Designing a minibinder against a gammaproteobacterial toxin

Target sequence: MSDEVIKFLLKFKQVAASGGIDLVPRPDTIATLNYLGYTKKDLEEILMGLSVTDYCRGPLPDKGRPGELWEFGKNFDGYEVYIKLKVIEVGCSNIAKCISFHISTHPLKYPYKGSLQE

Starting binder sequence: SAEEEEIRMLRVFINAYVQFLAENPEIFGDDPENQELREIVDQFMSGELDINSLSLEELRKLLRAFIRLYYNNADPEDSLDSDIERDLAEEEQQ

Predicted structure:
């Protein structure tokens, strides 16, 4: 439920604050940052500001790799952006990873957005 | 206009895929289906093909082909992005 999302976001932000965010340089992520005019620092500030209302889906298995994937979305200048995040253990430390950050090809669903209709 | 904005966005995305694939040509593999895309990437990199010469329909078709190539071959162990997974599933049912 939303408690799991809140726990994930707190963990992600804690790890990111201590060790930064590892951005996976997928071409659609690179293109999105270029198109919207965002630096990596801008991306990091955006991710540190995510809330449960930005949640879309997760946890999801990451086939072939440890750690679970969490999907979020946020609107920037009229573009809906798909965000995929993960926290993994490497040795004695954790790494906060941004797997995807790109303009979405489909409308995203936000189960916990403020007007939770339900 | 909305069409001009879409063309600009598609050009940015295609340029990112072209640059990535030129630097990672192993992604094309030996699949003959991907040889046309390899030739297109080579033509962009040589300057023989100019992205500004492509129509909206050509840009849409090309980006979809690059996305499919990338997500089928470059990152086989990660879950697909949900929006892309939907696109690929819809084409399969065509």
């Amino acid at each position: 439920m939303s408690d799991e999302v809140i726990k994930f976001l707190l963990k992600f932000k804690q790890v990111a604050a201590s060790g930064g965010i590892d951005l996976v340089p997928r071409p659609d992520t690179i293109a999105t940052l270029n198109y919207l005019g965002y630096t990596k620092k801008d991306l990091e500030e955006i991710l540190m500001g995510l809330s449960v209302t930005d949640y879309c889906r997760g946890p999801l298995p990451d086939k072939g790799r440890p750690g679970e994937l969490w999907e979020f979305g946020k609107n920037f200048d009229g573009y809906e952006v798909y965000i995929k995040l993960k926290v993994i253990e490497v040795g004695c430390s954790n790494i906060a990873k941004c797997i995807s950050f790109h303009i979405s090809t489909h409308p995203l669903k936000y189960p916990y957005k403020g007007s939770l209709q339900e | 206009s909305a069409e001009e904005e879409e063309i600009r966005m598609l050009r940015v995305f295609i340029n990112a895929y072209v640059q990535f694939l030129a630097e990672n040509p192993e992604i094309f593999g030996d699949d003959p289906e991907n040889q046309e895309l390899r030739e297109i990437v080579d033509q962009f990199m040589s300057g023989e093909l100019d992205i500004n010469s492509l129509s909206l329909e050509e840009l849409r078709k090309l980006l979809r082909a690059f996305i499919r190539l990338y997500y089928n071959n470059a990152d086989p162990e990660d879950s697909l992005d949900s929006d892309i997974e939907r696109d690929l599933a819809e084409e399969e049912q065509q």

The site on the toxin had two parts. The binder's first and third helices lay against a helical patch containing the target's Pro27, Asp28, Ala31 and Tyr35. An acidic binder loop and the fourth helix met strands and loops bearing the target's Arg26, Lys84 and Ser100 through His106. All structures and effects on binding described here were computed, not measured.

1. S79D and E85D changed a serine whose backbone hydrogen-bonded to the target's Lys84 and a glutamate with no lasting contact. The binder ended up much weaker in the prediction. Asp79 only grazed the target's Lys63 and Asp85 made no steady contact, so the lost backbone bond may have mattered.

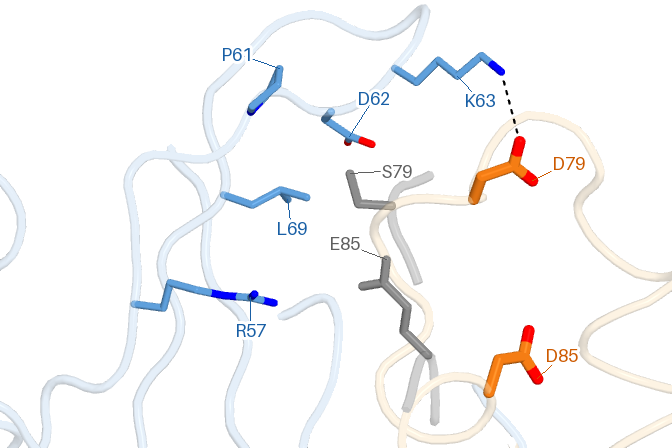
S79D near the target's Pro61, Asp62 and Lys63, with the old side chain gray, the new one orange and target residues blue. In every panel, a dashed line is a polar contact in that particular model; the text follows the consensus of the predictions, so the two can differ.

2. F20K and D75A replaced a ring resting on the target's Pro27 and an aspartate paired with its Arg26. Predicted affinity came out far behind the starting design's. Lys20 still lay against Pro27, but Ala75 lost touch with the target. Either the missing salt bridge or a charge beside the nonpolar proline could have been responsible.

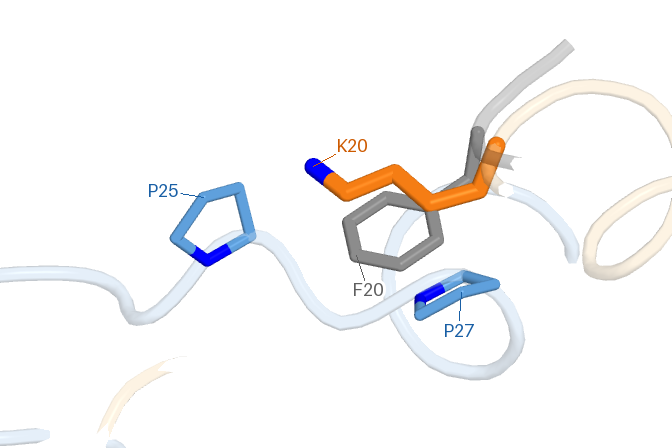
F20K beside the target's Pro25 and Pro27.

3. The binder was altered by F13Q and E90A. Phe13 had nestled among the target's Asp28, Ala31, Thr32 and Ile103, while Glu90 only brushed its His106. The modelled grip was greatly loosened, and no reliable complex emerged. Losing the well-packed ring seemed the likelier cause.

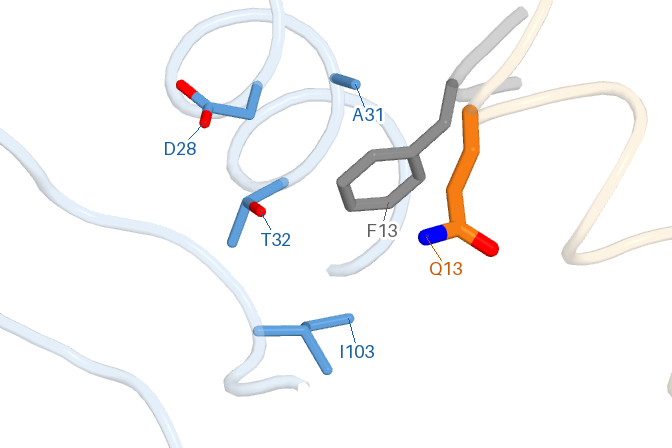
F13Q, overlaid on the earlier design's pose, with the target's Asp28, Ala31, Thr32 and Ile103.

4. V12F, Y17G and D75Y changed residues that met the target's Ala31 and Tyr35, its Pro27, and its Arg26, respectively. The predicted takeaway was that binding deteriorated sharply. The mutant could not be placed with confidence. Crowding at position 12, a helix destabilized by glycine and the loss of an acid were all plausible causes.

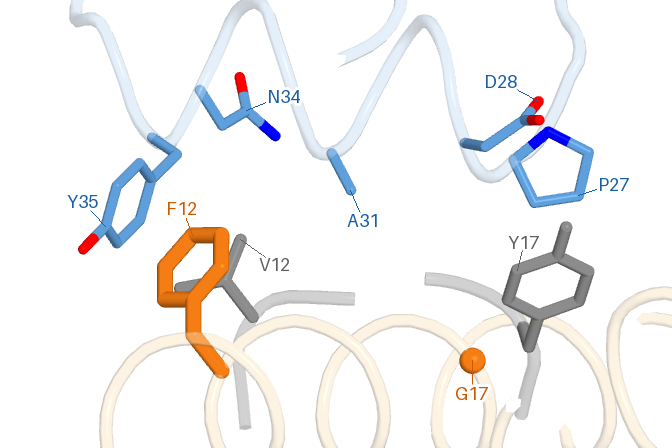
V12F and Y17G near the target's Pro27, Asp28, Ala31 and Tyr35.

5. N72R changed a residue with no lasting target contact, and R86L an arginine lying against the target's His106. With these edits, predicted binding went up, and both were carried forward. Arg72 stayed off the target, while Leu86 kept the His106 contact, perhaps offering the ring a better nonpolar surface. Elsewhere, the binder's Met9 reached the target's Tyr79 and its Asp75 paired with the target's Arg65. Neither edit could be credited alone.

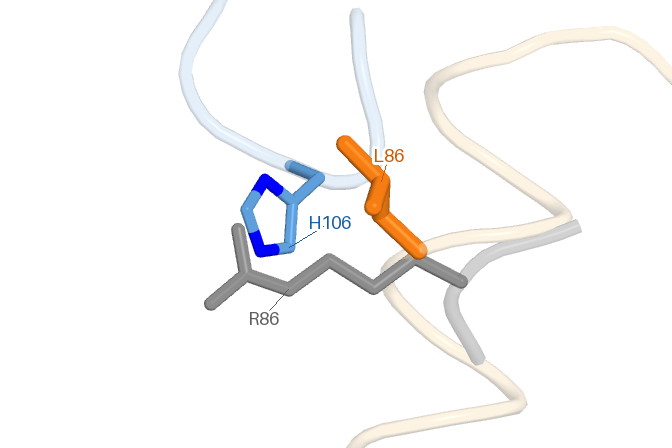
R86L beside the target's His106.

6. D75A and L86R changed the partner of the target's Arg65 and restored arginine against its His106. The mutant's predicted affinity decreased relative to the best design so far, mutant 5. Arg86 still touched His106, but the Arg65 bridge disappeared, as did the hydrogen bond from the binder's Ser79 to the backbone of the target's Pro61. Both edits may have contributed.

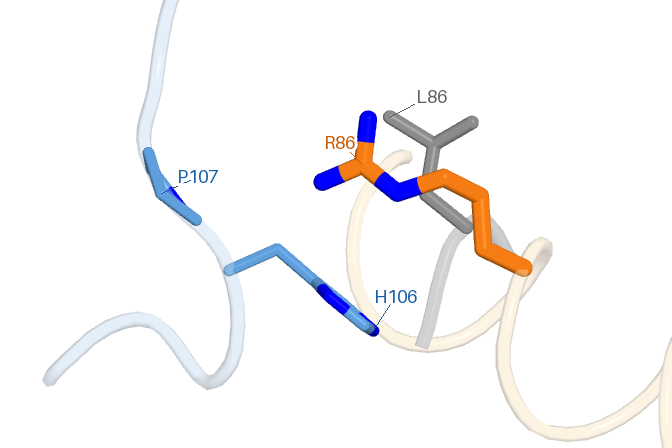
L86R with the target's His106 and Pro107.

7. F13M and D87N replaced the ring among the target's Asp28, Ala31, Thr32 and Ile103 and an aspartate resting on its Thr105. The result was modelled as a much weaker binder. Asn87 hydrogen-bonded to Thr105, but Met13 touched only Asp28, and the binder's Arg8 and Met9 left the target's Tyr35. A flexible hydrophobic chain apparently could not stand in for the ring.

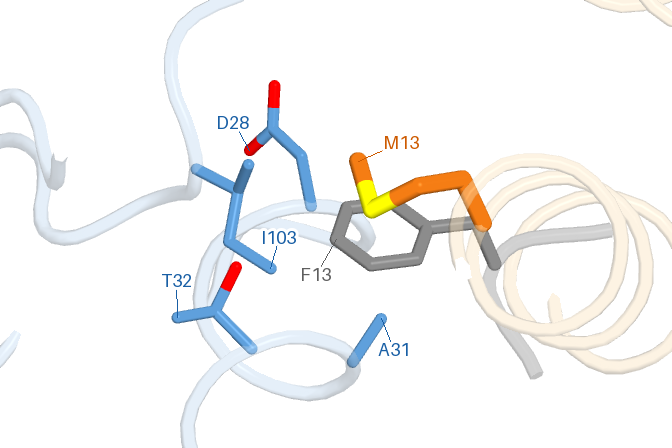
F13M with the target's Asp28, Ala31, Thr32 and Ile103.

8. F13S, S79N and D83L changed that same ring, a serine bonded to the target's Pro61 and Lys84, and an aspartate hydrogen-bonded to its Ser104 and Thr105. Computed affinity came out far behind the best design so far. The binder shifted, Ser13 kept only the target's Asp28, and neither Asn79 nor Leu83 held a contact. Leucine's side chain cannot hydrogen-bond, and both parts of the interface probably suffered.

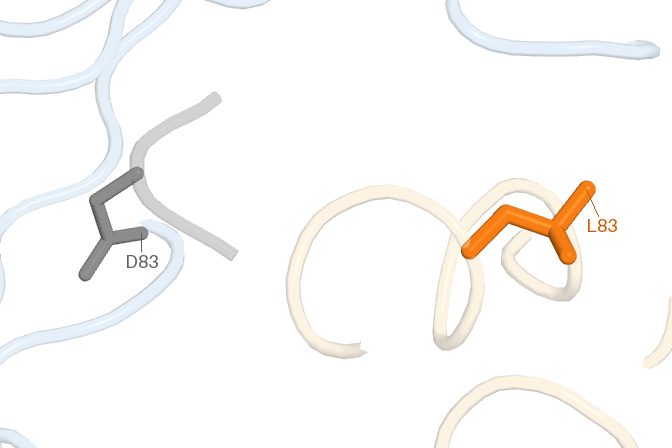
D83L, with the earlier binder overlaid on the mutant's pose.

9. The edits Y17I, L80V and D87E altered a tyrosine lying on the target's Pro27 and Asp28, a leucine grazing its Lys84, and the aspartate against its Thr105. The predicted grip was much looser, with no dependable arrangement of the two proteins. Aromatic rings stack well on proline, so losing the tyrosine was a reasonable suspect.

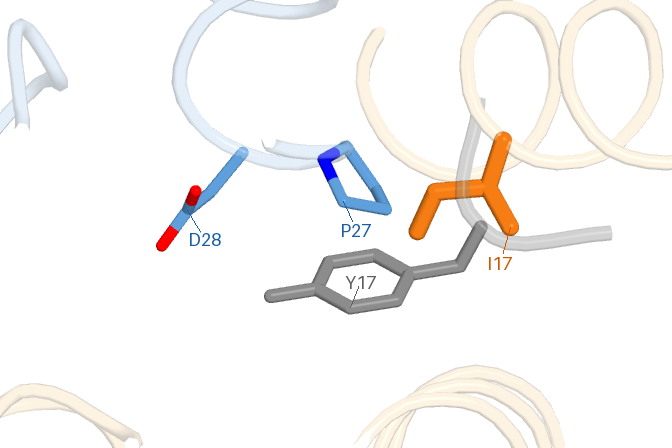
Y17I beside the target's Pro27 and Asp28.

10. F13I and E90T replaced the ring spanning the target's Asp28, Ala31, Thr32 and Ile103 and a glutamate by then hydrogen-bonded to its His106. In the prediction, binding deteriorated badly, and the complex was uncertain. Branched isoleucine may have fitted the ring's space poorly, while the shorter threonine may not have reached His106.

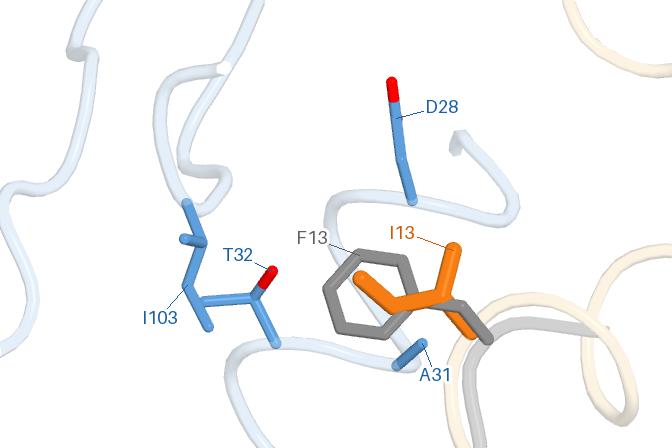
F13I with the target's Asp28, Ala31, Thr32 and Ile103.

11. F13L, D78K and D83H changed the ring, an aspartate bridging the target's Arg26 and Arg65, and the aspartate bonded to its Ser104 and Thr105. Expected binding went down steeply. Leu13 reached only the target's Asp28 and Ala31. Lys78 made no steady contact, plausibly repelled by the arginines, and His83 lay against the target's Tyr82 and His106 without the former hydrogen bonds.

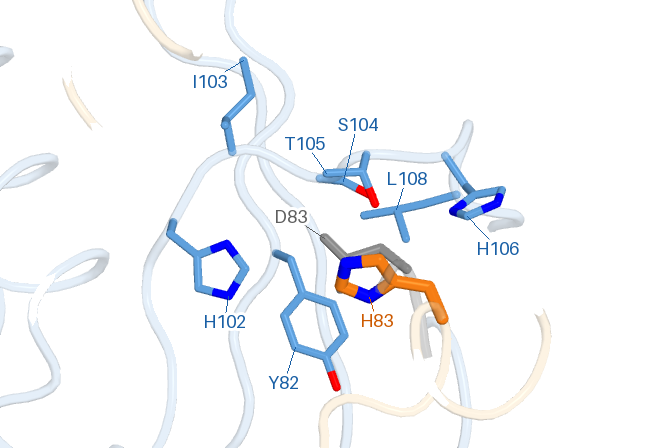
D83H among the target's Tyr82, His102, Ser104, Thr105 and His106.

12. D78Q neutralized the partner of the target's Arg26 and Arg65, and I84D put an acid where isoleucine had rested on its His102. Predicted affinity decreased greatly. Gln78 merely skimmed the arginines. Asp84 paired with Arg26 instead, but the binder's Tyr71 lost its bond to the target's Asp28. An acid at position 84 apparently could not make up for the lost contacts.

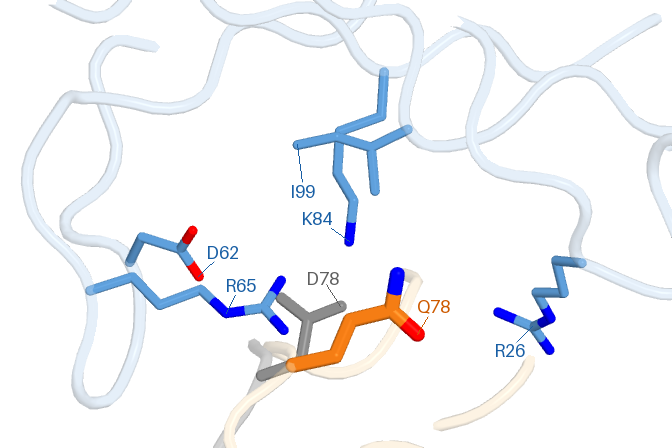
D78Q near the target's Arg26, Asp62, Arg65 and Lys84.

13. E5L, Y17S and P76A replaced a glutamate brushing the target's Tyr35 and Tyr79, the tyrosine on its Pro27 and Asp28, and a loop proline without steady contacts. The binder was predicted to end up far weaker and had no trustworthy placement. Suspicion again fell on losing Tyr17, though removing the proline could also have loosened the loop.

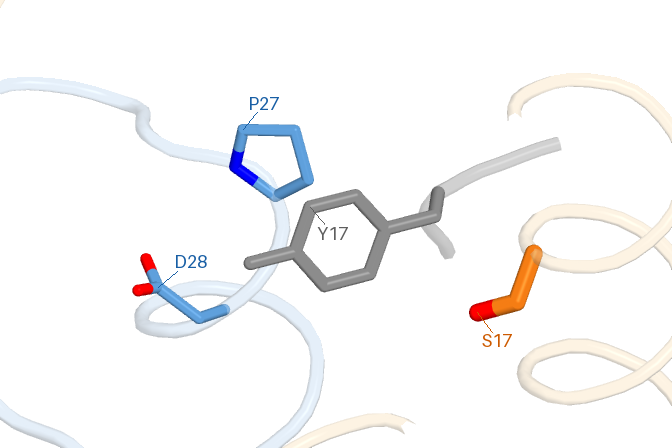
Y17S beside the target's Pro27 and Asp28.

14. M9R and S79L changed a methionine tucked against the target's Tyr35, Tyr79 and Ile103 and the serine bonded to its Pro61 and Lys84. Modelled affinity fell far behind the best design so far, and no convincing complex formed. Arginine probably suited the hydrophobic patch poorly, and leucine lacked serine's hydrogen-bonding hydroxyl.

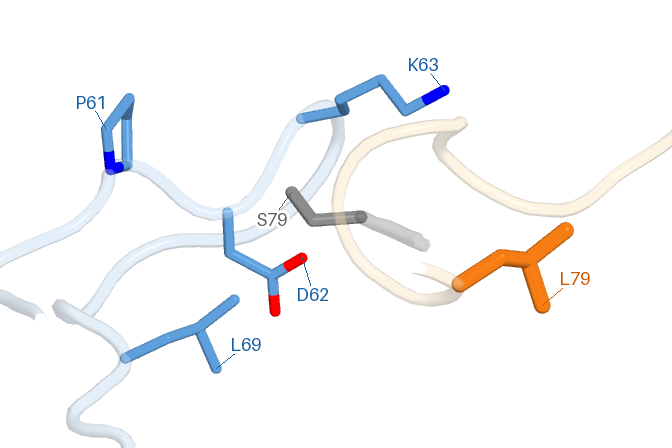
S79L, overlaid on the earlier design's pose, near the target's Pro61, Asp62, Lys63 and Leu69.

15. E33K and I67R changed two residues without lasting target contacts, and D87E lengthened the acid against the target's Thr105. The predicted grip tightened, and all three edits were carried forward. Arg67 formed a salt bridge with the target's Asp28, which also gained a hydrogen bond from the binder's Tyr17. Glu87 lay against the target's His106, and Lys33 stayed clear. The new charge pair was an attractive explanation, though untested alone. D87E had also appeared in mutant 9, suggesting that the other edits caused that loss.

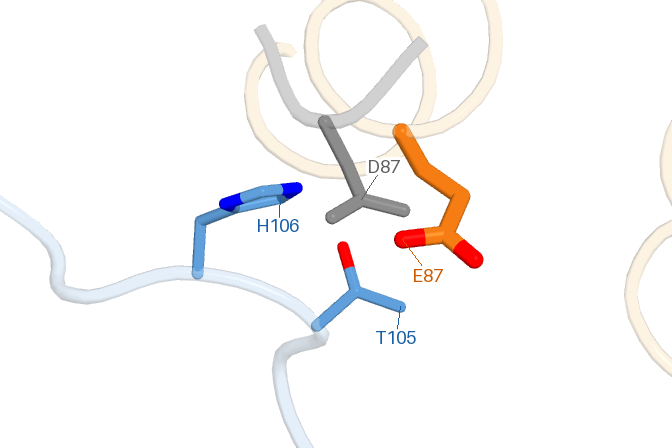
D87E beside the target's Thr105 and His106.

16. S79D, L80P and S82A changed the serine bonded to the target's Pro61 and Lys84, a leucine with only glancing contacts, and a serine with a backbone bond to its Glu71. Predicted binding deteriorated relative to the best design so far, now mutant 15. All three new residues only skimmed the target, and the binder's Asp83 left the target's Tyr82. The loop may have lost the shape that supported its hydrogen bonds.

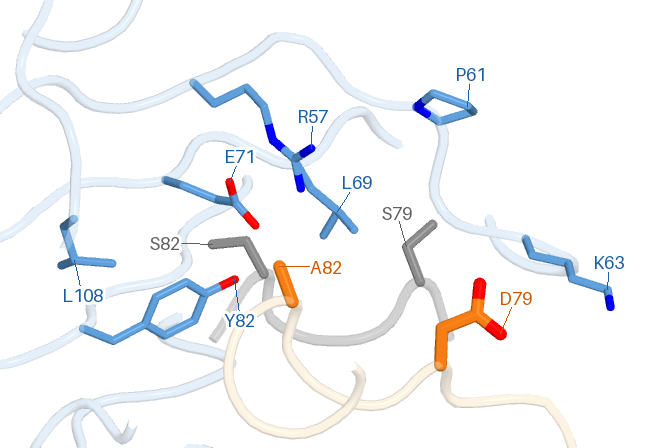
S79D and S82A near the target's Arg57, Pro61, Lys63, Glu71 and Tyr82.

17. F13H and I84V replaced the ring among the target's Asp28, Ala31, Thr32 and Ile103 and an isoleucine that by then only grazed its Asp28, His102 and Thr105. Computed binding went down sharply. Val84 remained peripheral, while His13 kept Asp28 and Ala31 but missed Thr32 and Ile103. A smaller, more polar ring seemed insufficient.

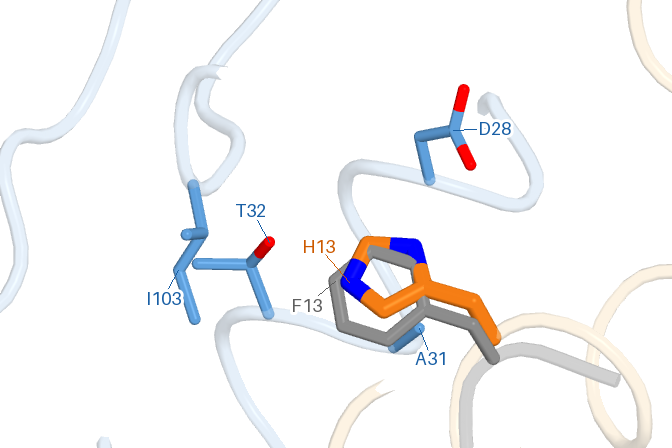
F13H with the target's Asp28, Ala31, Thr32 and Ile103.

18. D81E lengthened an aspartate that bridged the target's Arg26 and Lys84 and hydrogen-bonded to its Ser100, while L86V shortened the leucine on its His106. Predicted affinity decreased greatly, leaving the binder's position unresolved. Since the charge was unchanged, the acid's exact reach may have mattered, although valine could also have weakened the helix or its packing.

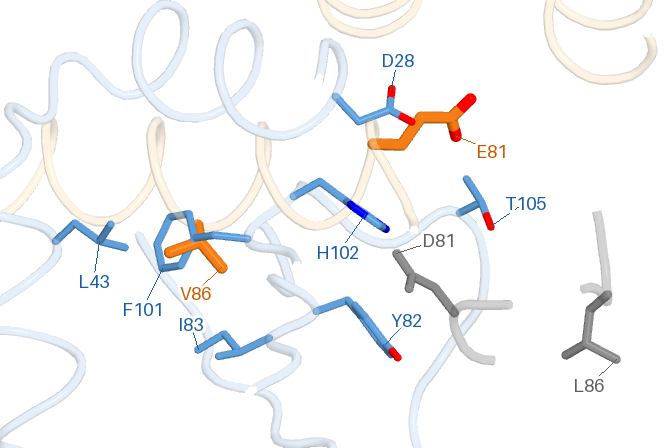
D81E and L86V, overlaid on the earlier design's pose, with target residues including Tyr82, His102 and Thr105.

19. A16V and D83Q enlarged an alanine against the target's Ala31 and replaced the aspartate bonded to its His102, Ser104 and Thr105. The binder ended up much weaker in the model. It sat differently on the target, with neither new residue in steady contact. Valine may have crowded a close fit, and glutamine may have been too long for the hydrogen-bond network.

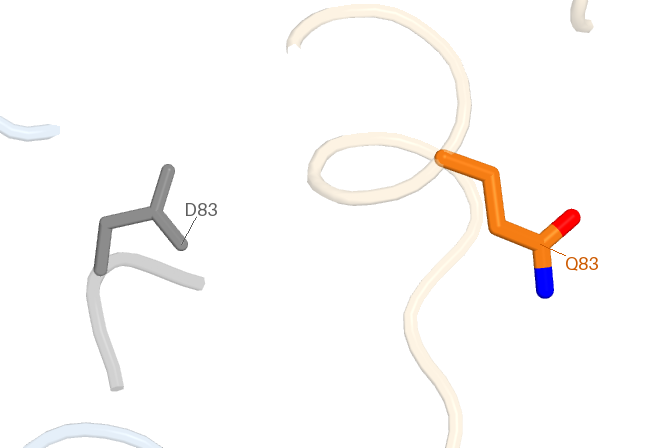
D83Q, with the earlier binder overlaid on the mutant's pose.

The best design overall was mutant 15, carrying E33K, I67R, N72R, R86L and D87E. Its interface was modelled with confidence, and it was predicted to bind far better than the starting design.

Final sequence: SAEEEEIRMLRVFINAYVQFLAENPEIFGDDPKNQELREIVDQFMSGELDINSLSLEELRKLLRAFRRLYYRNADPEDSLDSDIELELAEEEQQ

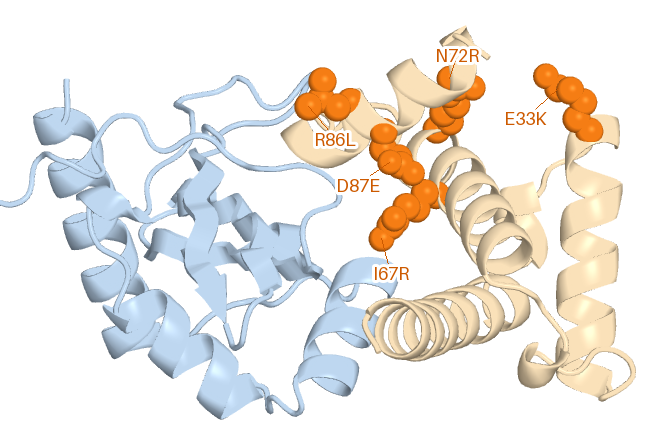
The final complex, with the target pale blue, the binder pale orange and side chains that differ from the start as orange spheres.

Every mutant combined edits, so what this target wanted at each position remained an inference. Against its helical patch, the predictions favored the binder's Phe13 and Tyr17, flanked by nonpolar Met9, Val12, Ala16 and Phe20. Every mutant replacing either of the first two fared far worse, even with another hydrophobic residue. The target's Asp28 was well served by a positive charge from the binder's Arg67 and hydrogen bonds from its Tyr17 and Tyr71.

In the other part of the site, the predictions favored aspartates at binder positions 75, 78 and 81, facing the target's Arg26, Arg65 and Lys84. They also favored the binder's small, polar Ser79 and its Asp83, bonded to the target's His102, Ser104 and Thr105, with Leu86 and Glu87 against the target's His106. They argued against removing the aromatic rings, adding charge to the nonpolar face, neutralizing or lengthening the loop's acids, and replacing Ser79 or Asp83 with bulkier residues.